# Side-chain swaps in a minibinder against a bacterial universal stress protein

The target was a bacterial universal stress protein.

Target sequence: MSKIKSILYATDLSESAKPALSWAISLAEQYDATISIIHIIPDMIEEISASMGYDLSAHYNMDELKDLNKEGQNDAKDAIKERIKSVCDEKKDEFPSCQLDFNKIIIKAGHPVQRIIEAADDGNFDIVVMGTHGHGFIDNLLLGSVARGVVQKCTVPVLTIRLPSQ

Starting minibinder sequence: NNEEELRRILIEIIMSFFRAFFDAFWDPNATFEDLLEALQEIIDEFAGYPELKDFTERLAKIFGDIYLDYAFGVTAEDVAEANQ

Folding the sequences together gives this model.
């Protein structure tokens, strides 16, 4: 039978991510497992260039945009660590040992599906836990595009947690 | 000078969209509608530069699409299908 020793929790820090975190904490307590958290940040220069069909960084002196993009990613890393700590403090009664080491928070730039799958493989995680959707809920969709992609392509078990009925 | 001024305004437009995007992206209570309102405010703010109108509107659409992908894990096509 499979043992769960390491859990990868993928979060966009939305309200829908909180039920998924609660499930990850419950699994960790039951199996005496560790939780690592992954959050994916967009690379805005790359995304805009791809959408325009034109590499902005290759053709203009975009130093201000490169600095803003890098600054934004660093600010996001700091804000994400703070929010994850805050959520862990809220769950302190359910999970008294919920003490996230900042070395167990994985923040990567790029596309969420690819980065989550890479992290699951590279870190030898036993299970991925994530919400079905990001910010907000779209009633007629079973899964958002990130959850669909992860479920389809991930080589380890994926637990998707649906937002409670609204 | 006019060319340099337009280039400076173009960068300011892009930076305004970056700020609006990340303000919404890191706000756990932000909705897609909140982002769309912020993007429209930027379009309106720079309406005095009609030669940049198409660029500004196109950029707003790009930022909205990126936000749907990264914040909600859906595409604009997914949203359109759900609302049919």

All structures and effects on binding were computed with a model, not measured.

## 1. F18I and F25Y

The first variant combined F18I and F25Y in binder helix 1. F18 had rested against target M44, I48, L65 and L68, and F25 against target P42. The pair gave a predicted gain over the starting design and was carried forward.

The smaller I18 reached only target M44 and L68, while Y25 stayed on P42 and added a hydrogen bond to target H39. That bond may have outweighed the reduced packing, but neither swap could be credited alone.

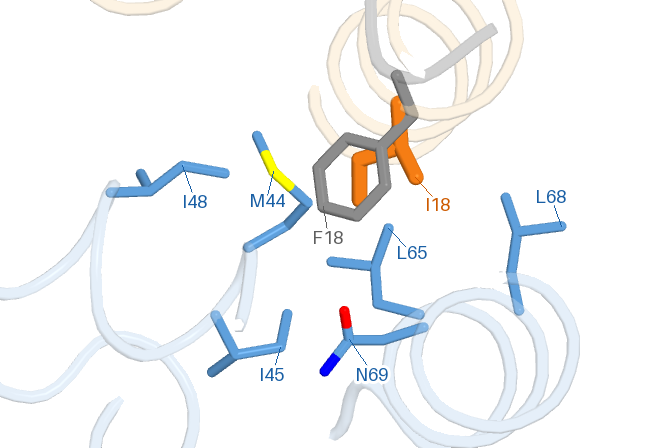
The F18I swap near target M44, I48, L65 and L68, with the old side chain gray, the new one orange and target residues blue. Only one of the repeated predictions is pictured each time, with dashes for its possible hydrogen bonds; the text counts only contacts that most of the models share.

## 2. A71N

A71N put an amide on binder helix 3, where alanine had only grazed target D12 and H135. The modelled interaction was weaker than in the best design so far, and A71 stayed.

N71 lay against target H135 and hydrogen-bonded to it, so the contacts did not explain the loss. Possibly the bond failed to repay the cost of stripping water from the amide.

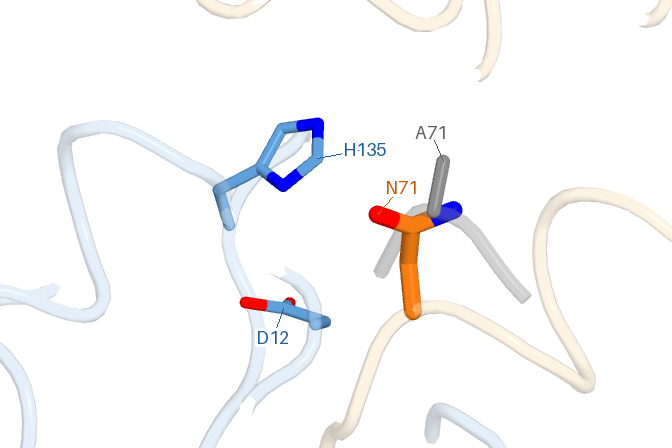
The A71N swap beside target D12 and H135.

## 3. I66E

Binder I66, in helix 3, sat against target P42, M44 and E47, and I66E replaced it with an acidic side chain. Predicted affinity fell, and the swap was dropped.

E66 still met target M44 and E47, but brought its negative charge close to that of E47. Repulsion and the loss of a hydrophobic surface were the likely causes. Binder I14 and I18 also lost packing, although binder R19 gained a salt bridge to target E64.

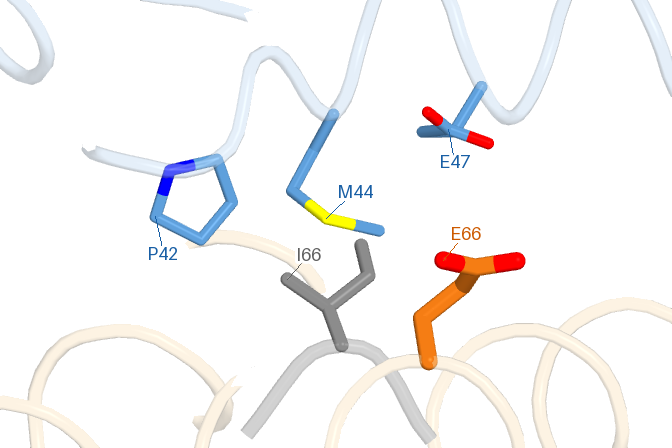
The I66E swap with target P42, M44 and E47.

## 4. I11T

I11T placed a small polar residue in binder helix 1, where isoleucine had touched target M62. Predicted affinity was essentially unchanged, so the best design so far kept I11.

T11 had no lasting contact with the target, and binder I14 came away from target L65. The isoleucine's packing had apparently contributed little.

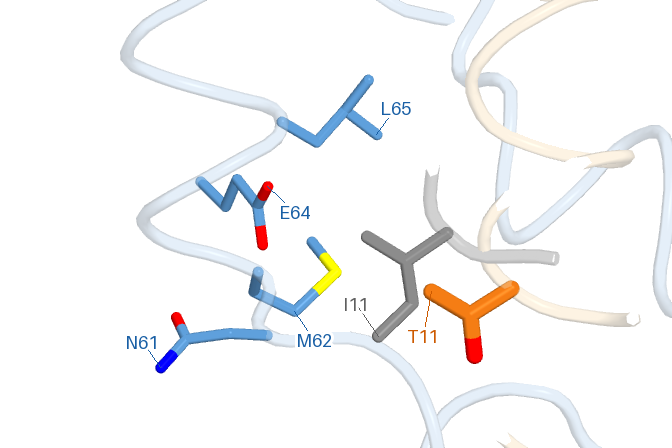
The I11T swap near target N61, M62, E64 and L65.

## 5. Y25Q

Y25Q exchanged a ring for a flexible amide at the binder position that leaned on target P42 and hydrogen-bonded to H39. The calculation disfavored this variant, and Y25 was retained.

Q25 merely brushed target H39, I40 and P42. Packing was also lost between binder I66 and target M44, and between binder Y70 and target E47. A polar group alone seemed insufficient here, probably because the ring both covered the proline and held the hydroxyl in place.

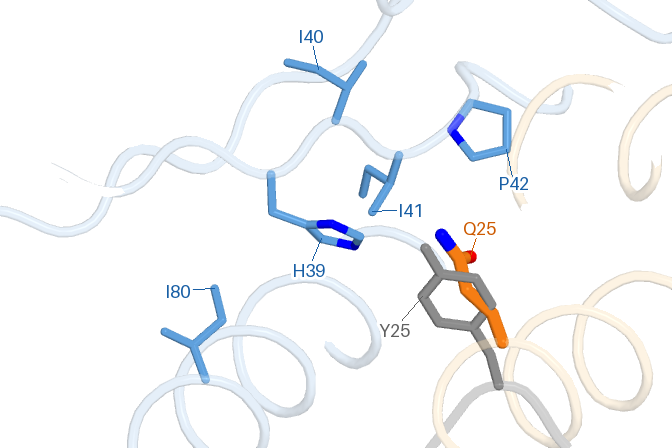
The Y25Q swap with target H39, I40, I41 and P42.

## 6. F63Y

In binder helix 3, F63 contacted target M44 and I48, and F63Y added a hydroxyl to its ring. The result was a predicted loss, so phenylalanine stayed.

Y63 touched the same residues without gaining a hydrogen bond. Elsewhere, binder M15 and I18 lost some packing, and the backbone of binder G73 lost its bond to target S145. An unpaired hydroxyl probably suited this nonpolar patch poorly and may have shifted the binder.

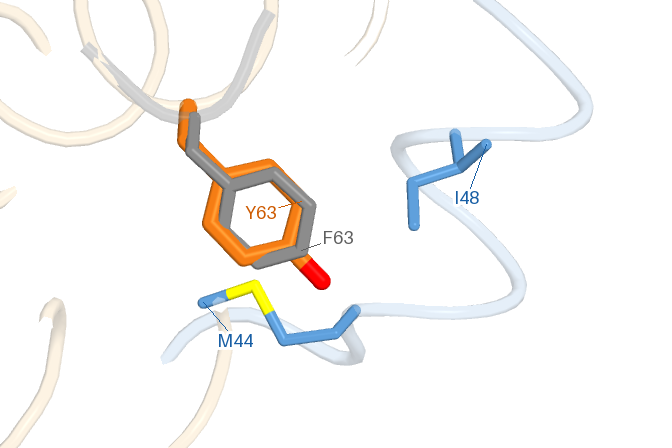
The F63Y swap next to target M44 and I48.

## 7. Y70I

Y70I introduced a branched aliphatic residue into binder helix 3. The tyrosine had lain against target I40, I41, P42, E47, G110 and P112, with hydrogen bonds to E47 and the G110 backbone. Predicted affinity was lower than for the best design so far, and the swap was set aside.

I70 reached only target P42 and P112, and binder F72 and A82 lost backbone hydrogen bonds to the target. Isoleucine presumably lacked both the length to fill the site and a polar tip to bond within it.

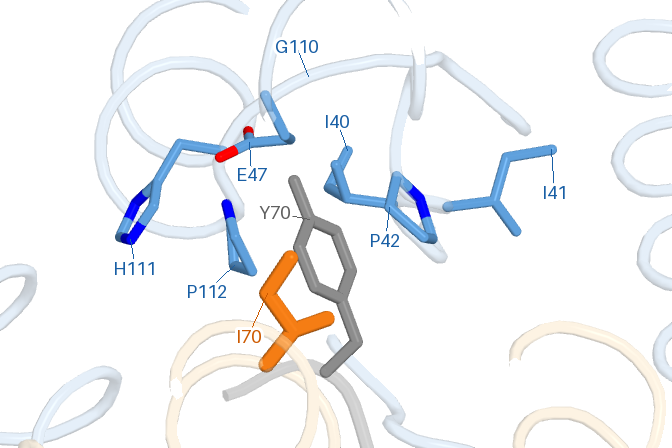
The Y70I swap among target I40, P42, E47, G110 and P112.

## 8. I11Q

I11Q put glutamine at the helix 1 position where the binder's isoleucine met target M62. The modelled interaction got stronger, and this variant became the best design so far.

Q11 settled against target Y60 and N61 and hydrogen-bonded to the N61 backbone, while binder I14 gained contact with target Y60. Loops often leave backbone groups free to pair, and glutamine was probably long enough to reach one that threonine had not.

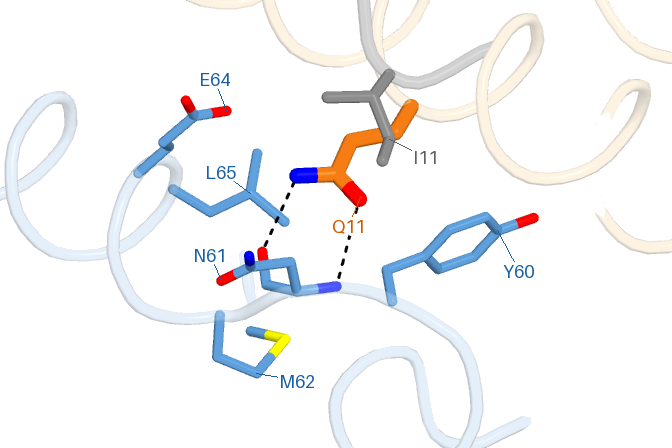
The I11Q swap with target Y60, N61, M62 and E64.

## 9. L10T and F72S

This variant paired L10T in binder helix 1 with F72S in helix 3. L10 had touched target Y60, while F72 had rested on target G134 and F137 and shared a backbone hydrogen bond with G134. The calculation showed no clear preference, and neither swap was kept.

T10 stayed against target Y60 and added a hydrogen bond to it, whereas S72 only skimmed target H133 and G134. The salt bridge from binder D78 to target R148 also disappeared. The swaps may have offset each other, or each may have mattered little.

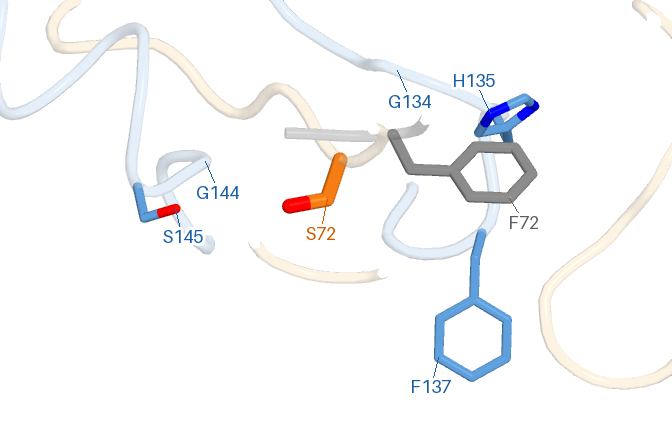
The F72S swap near target G134, H135 and F137.

## 10. Y70Q

Y70Q placed an amide where the binder's tyrosine spanned target I40 to P42, E47, G110 and P112, bonding to E47 and the G110 backbone. The modelled interaction weakened, and Y70 remained.

Q70 kept contact only with target P42 and P112 and reproduced neither hydrogen bond. New polar links, from binder R19 to target E64 and from binder D69 to target S145, did not make up the difference. Polarity without the ring's reach and rigidity appeared inadequate.

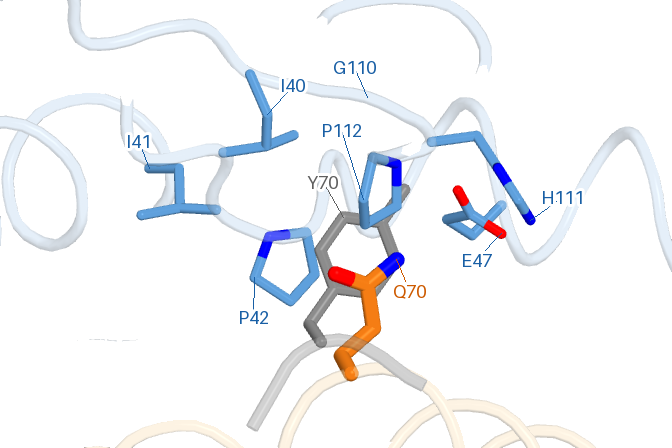
The Y70Q swap with target I41, P42, E47, G110 and P112.

## 11. D69Y

Binder D69, in helix 3, made only glancing contact with target S145 and V146, and D69Y replaced it with an aromatic residue. Predicted affinity rose, and the swap joined the best design so far.

Y69 lay against target P112 and V146, a nonpolar surface that likely suited a ring better than a carboxylate. Binder A71 also gained packing and a backbone hydrogen bond with target L13, and binder Y25 reached target I80, although binder G73 lost a bond to target S145. Some of the benefit may have come from this wider adjustment.

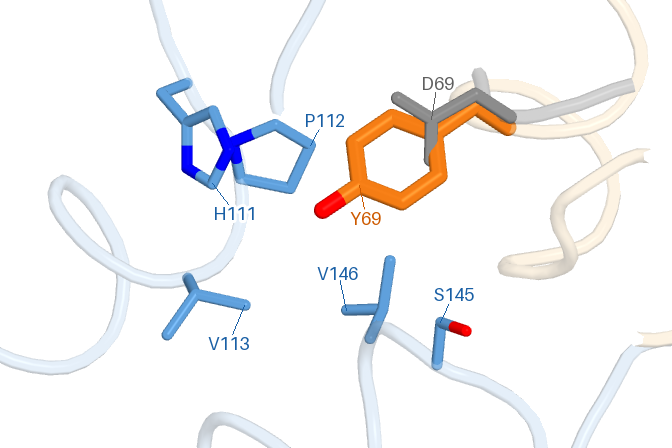
The D69Y swap beside target P112, S145 and V146.

## 12. Y70L

With Y69 now next door, Y70L changed the binder tyrosine that contacted target I40, I41, P42, E47 and P112 and hydrogen-bonded to E47 and the G110 backbone. The predicted loss was large, and the variant was discarded.

Like isoleucine and glutamine, leucine touched only target P42 and P112, again suggesting a need for tyrosine's length and hydroxyl. Several contacts along binder helix 1 were rearranged as well. The contacts did not show why this loss was larger, and the design it was compared with had changed in the meantime.

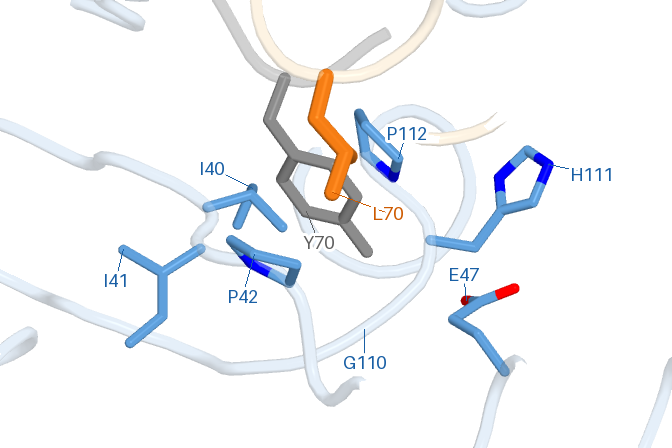
The Y70L swap among target I40, I41, P42, E47 and P112.

## 13. W26A

W26A cut a tryptophan in binder helix 1 back to a methyl group. Its indole had covered D75, A76 and A79 on a target helix. The calculation favored the swap, which was carried forward.

A26 hardly reached those residues, but the neighboring binder Y25 gained packing against target H39. The bulky indole may have hindered the seating of Y25, or fitted too awkwardly for its own contacts to be useful.

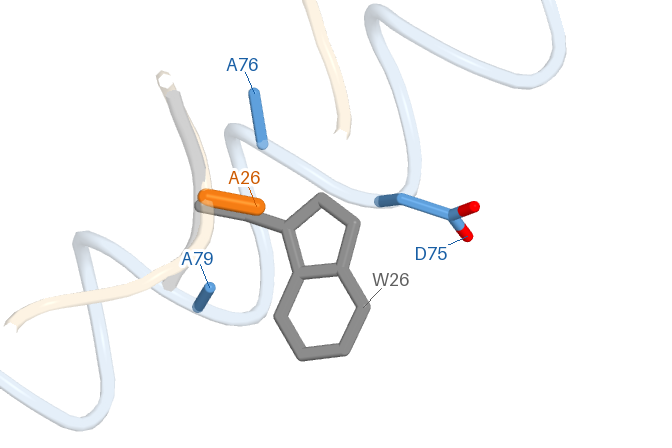
The W26A swap facing target D75, A76 and A79.

## 14. F22Q

F22Q made a helix 1 position polar where the binder's phenylalanine had nestled against target M44, G72, Q73 and A76. Relative to the best design so far, predicted affinity fell, and F22 was kept.

Q22 held on to target G72 and hydrogen-bonded to the backbone of target L68. Binder R7 gained a bond to the target H59 backbone, but binder Y25 lost its packing on target H39. Glycine and alanine leave a shallow patch on a helix, which a flat ring probably covered better than an amide could.

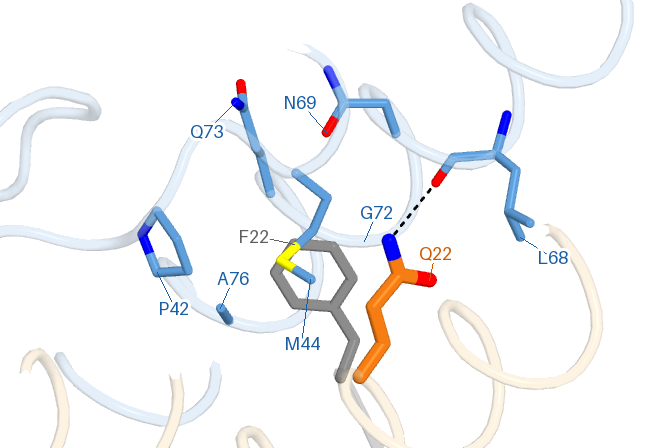
The F22Q swap with target M44, L68, G72, Q73 and A76.

## 15. L10M

L10M lengthened the binder side chain in helix 1 that leaned on target Y60. The modelled interaction was about as strong as before, and L10 stayed.

M10 met the same residue, and no other contacts changed. Either hydrophobic side chain seemed able to serve against this ring.

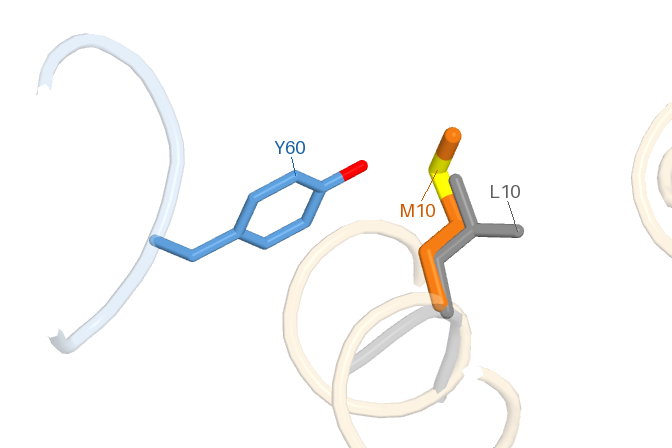
The L10M swap beside target Y60.

## 16. F32L

In binder helix 2, F32 touched target F137, and F32L replaced it with a smaller aliphatic residue. There was no clear predicted gain or loss, and the swap was not adopted.

L32 made no persistent target contact, while binder M15 picked up target L65. The contact between the two rings was probably peripheral, or its loss was balanced elsewhere.

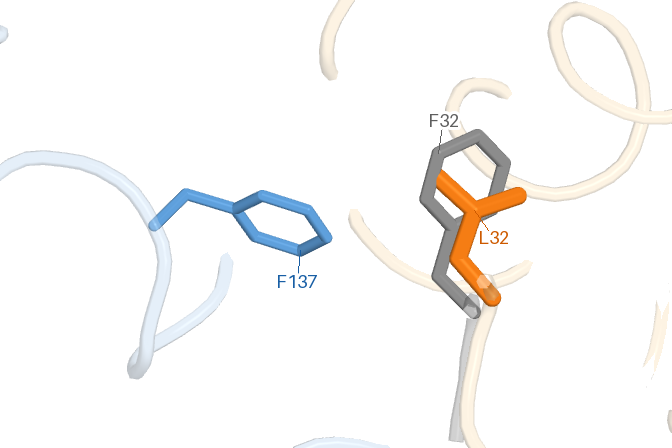
The F32L swap beside target F137.

## The resulting design

The best design overall was variant 13, which carried I11Q, F18I, F25Y, W26A and D69Y. Its predicted affinity was far higher than that of the starting design, and its interface was modelled with confidence.

Final sequence: NNEEELRRILQEIIMSFIRAFFDAYADPNATFEDLLEALQEIIDEFAGYPELKDFTERLAKIFGDIYLYYAFGVTAEDVAEANQ

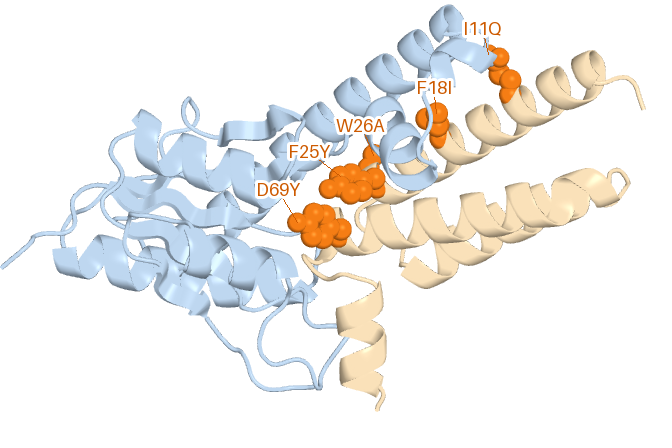
The whole final complex, with the target pale blue, the binder pale orange and the side chains that differ from the start as orange spheres.

## What this target wants from a binder

The predictions favored a hydrophobic core contributed by binder helices 1 and 3, with I18, F21, F22, F63 and I66 gathered around target M44. Phenylalanine was preferred to the more polar residues tried at binder positions 22 and 63, and isoleucine to an acid at 66, close to target E47.

Around that core, the calculation favored tyrosines. Binder Y70 combined broad packing with hydrogen bonds to target E47 and G110, and every replacement tried lowered predicted affinity. Binder Y25 likewise joined packing on target P42 to a bond with H39, while binder Y69 covered target P112 and V146. Toward the edges, the predictions preferred glutamine at binder position 11, within reach of the target N61 backbone, and alanine at 26 and 71. Binder positions 10 and 32 tolerated conservative swaps.

By these predictions, the things to avoid were negative charge beside target E47, polar groups in the core, tryptophan's bulk at binder position 26, and the removal of a ring at 22, 25 or 70. A new hydrogen bond did not by itself ensure a predicted gain, as A71N and F22Q showed.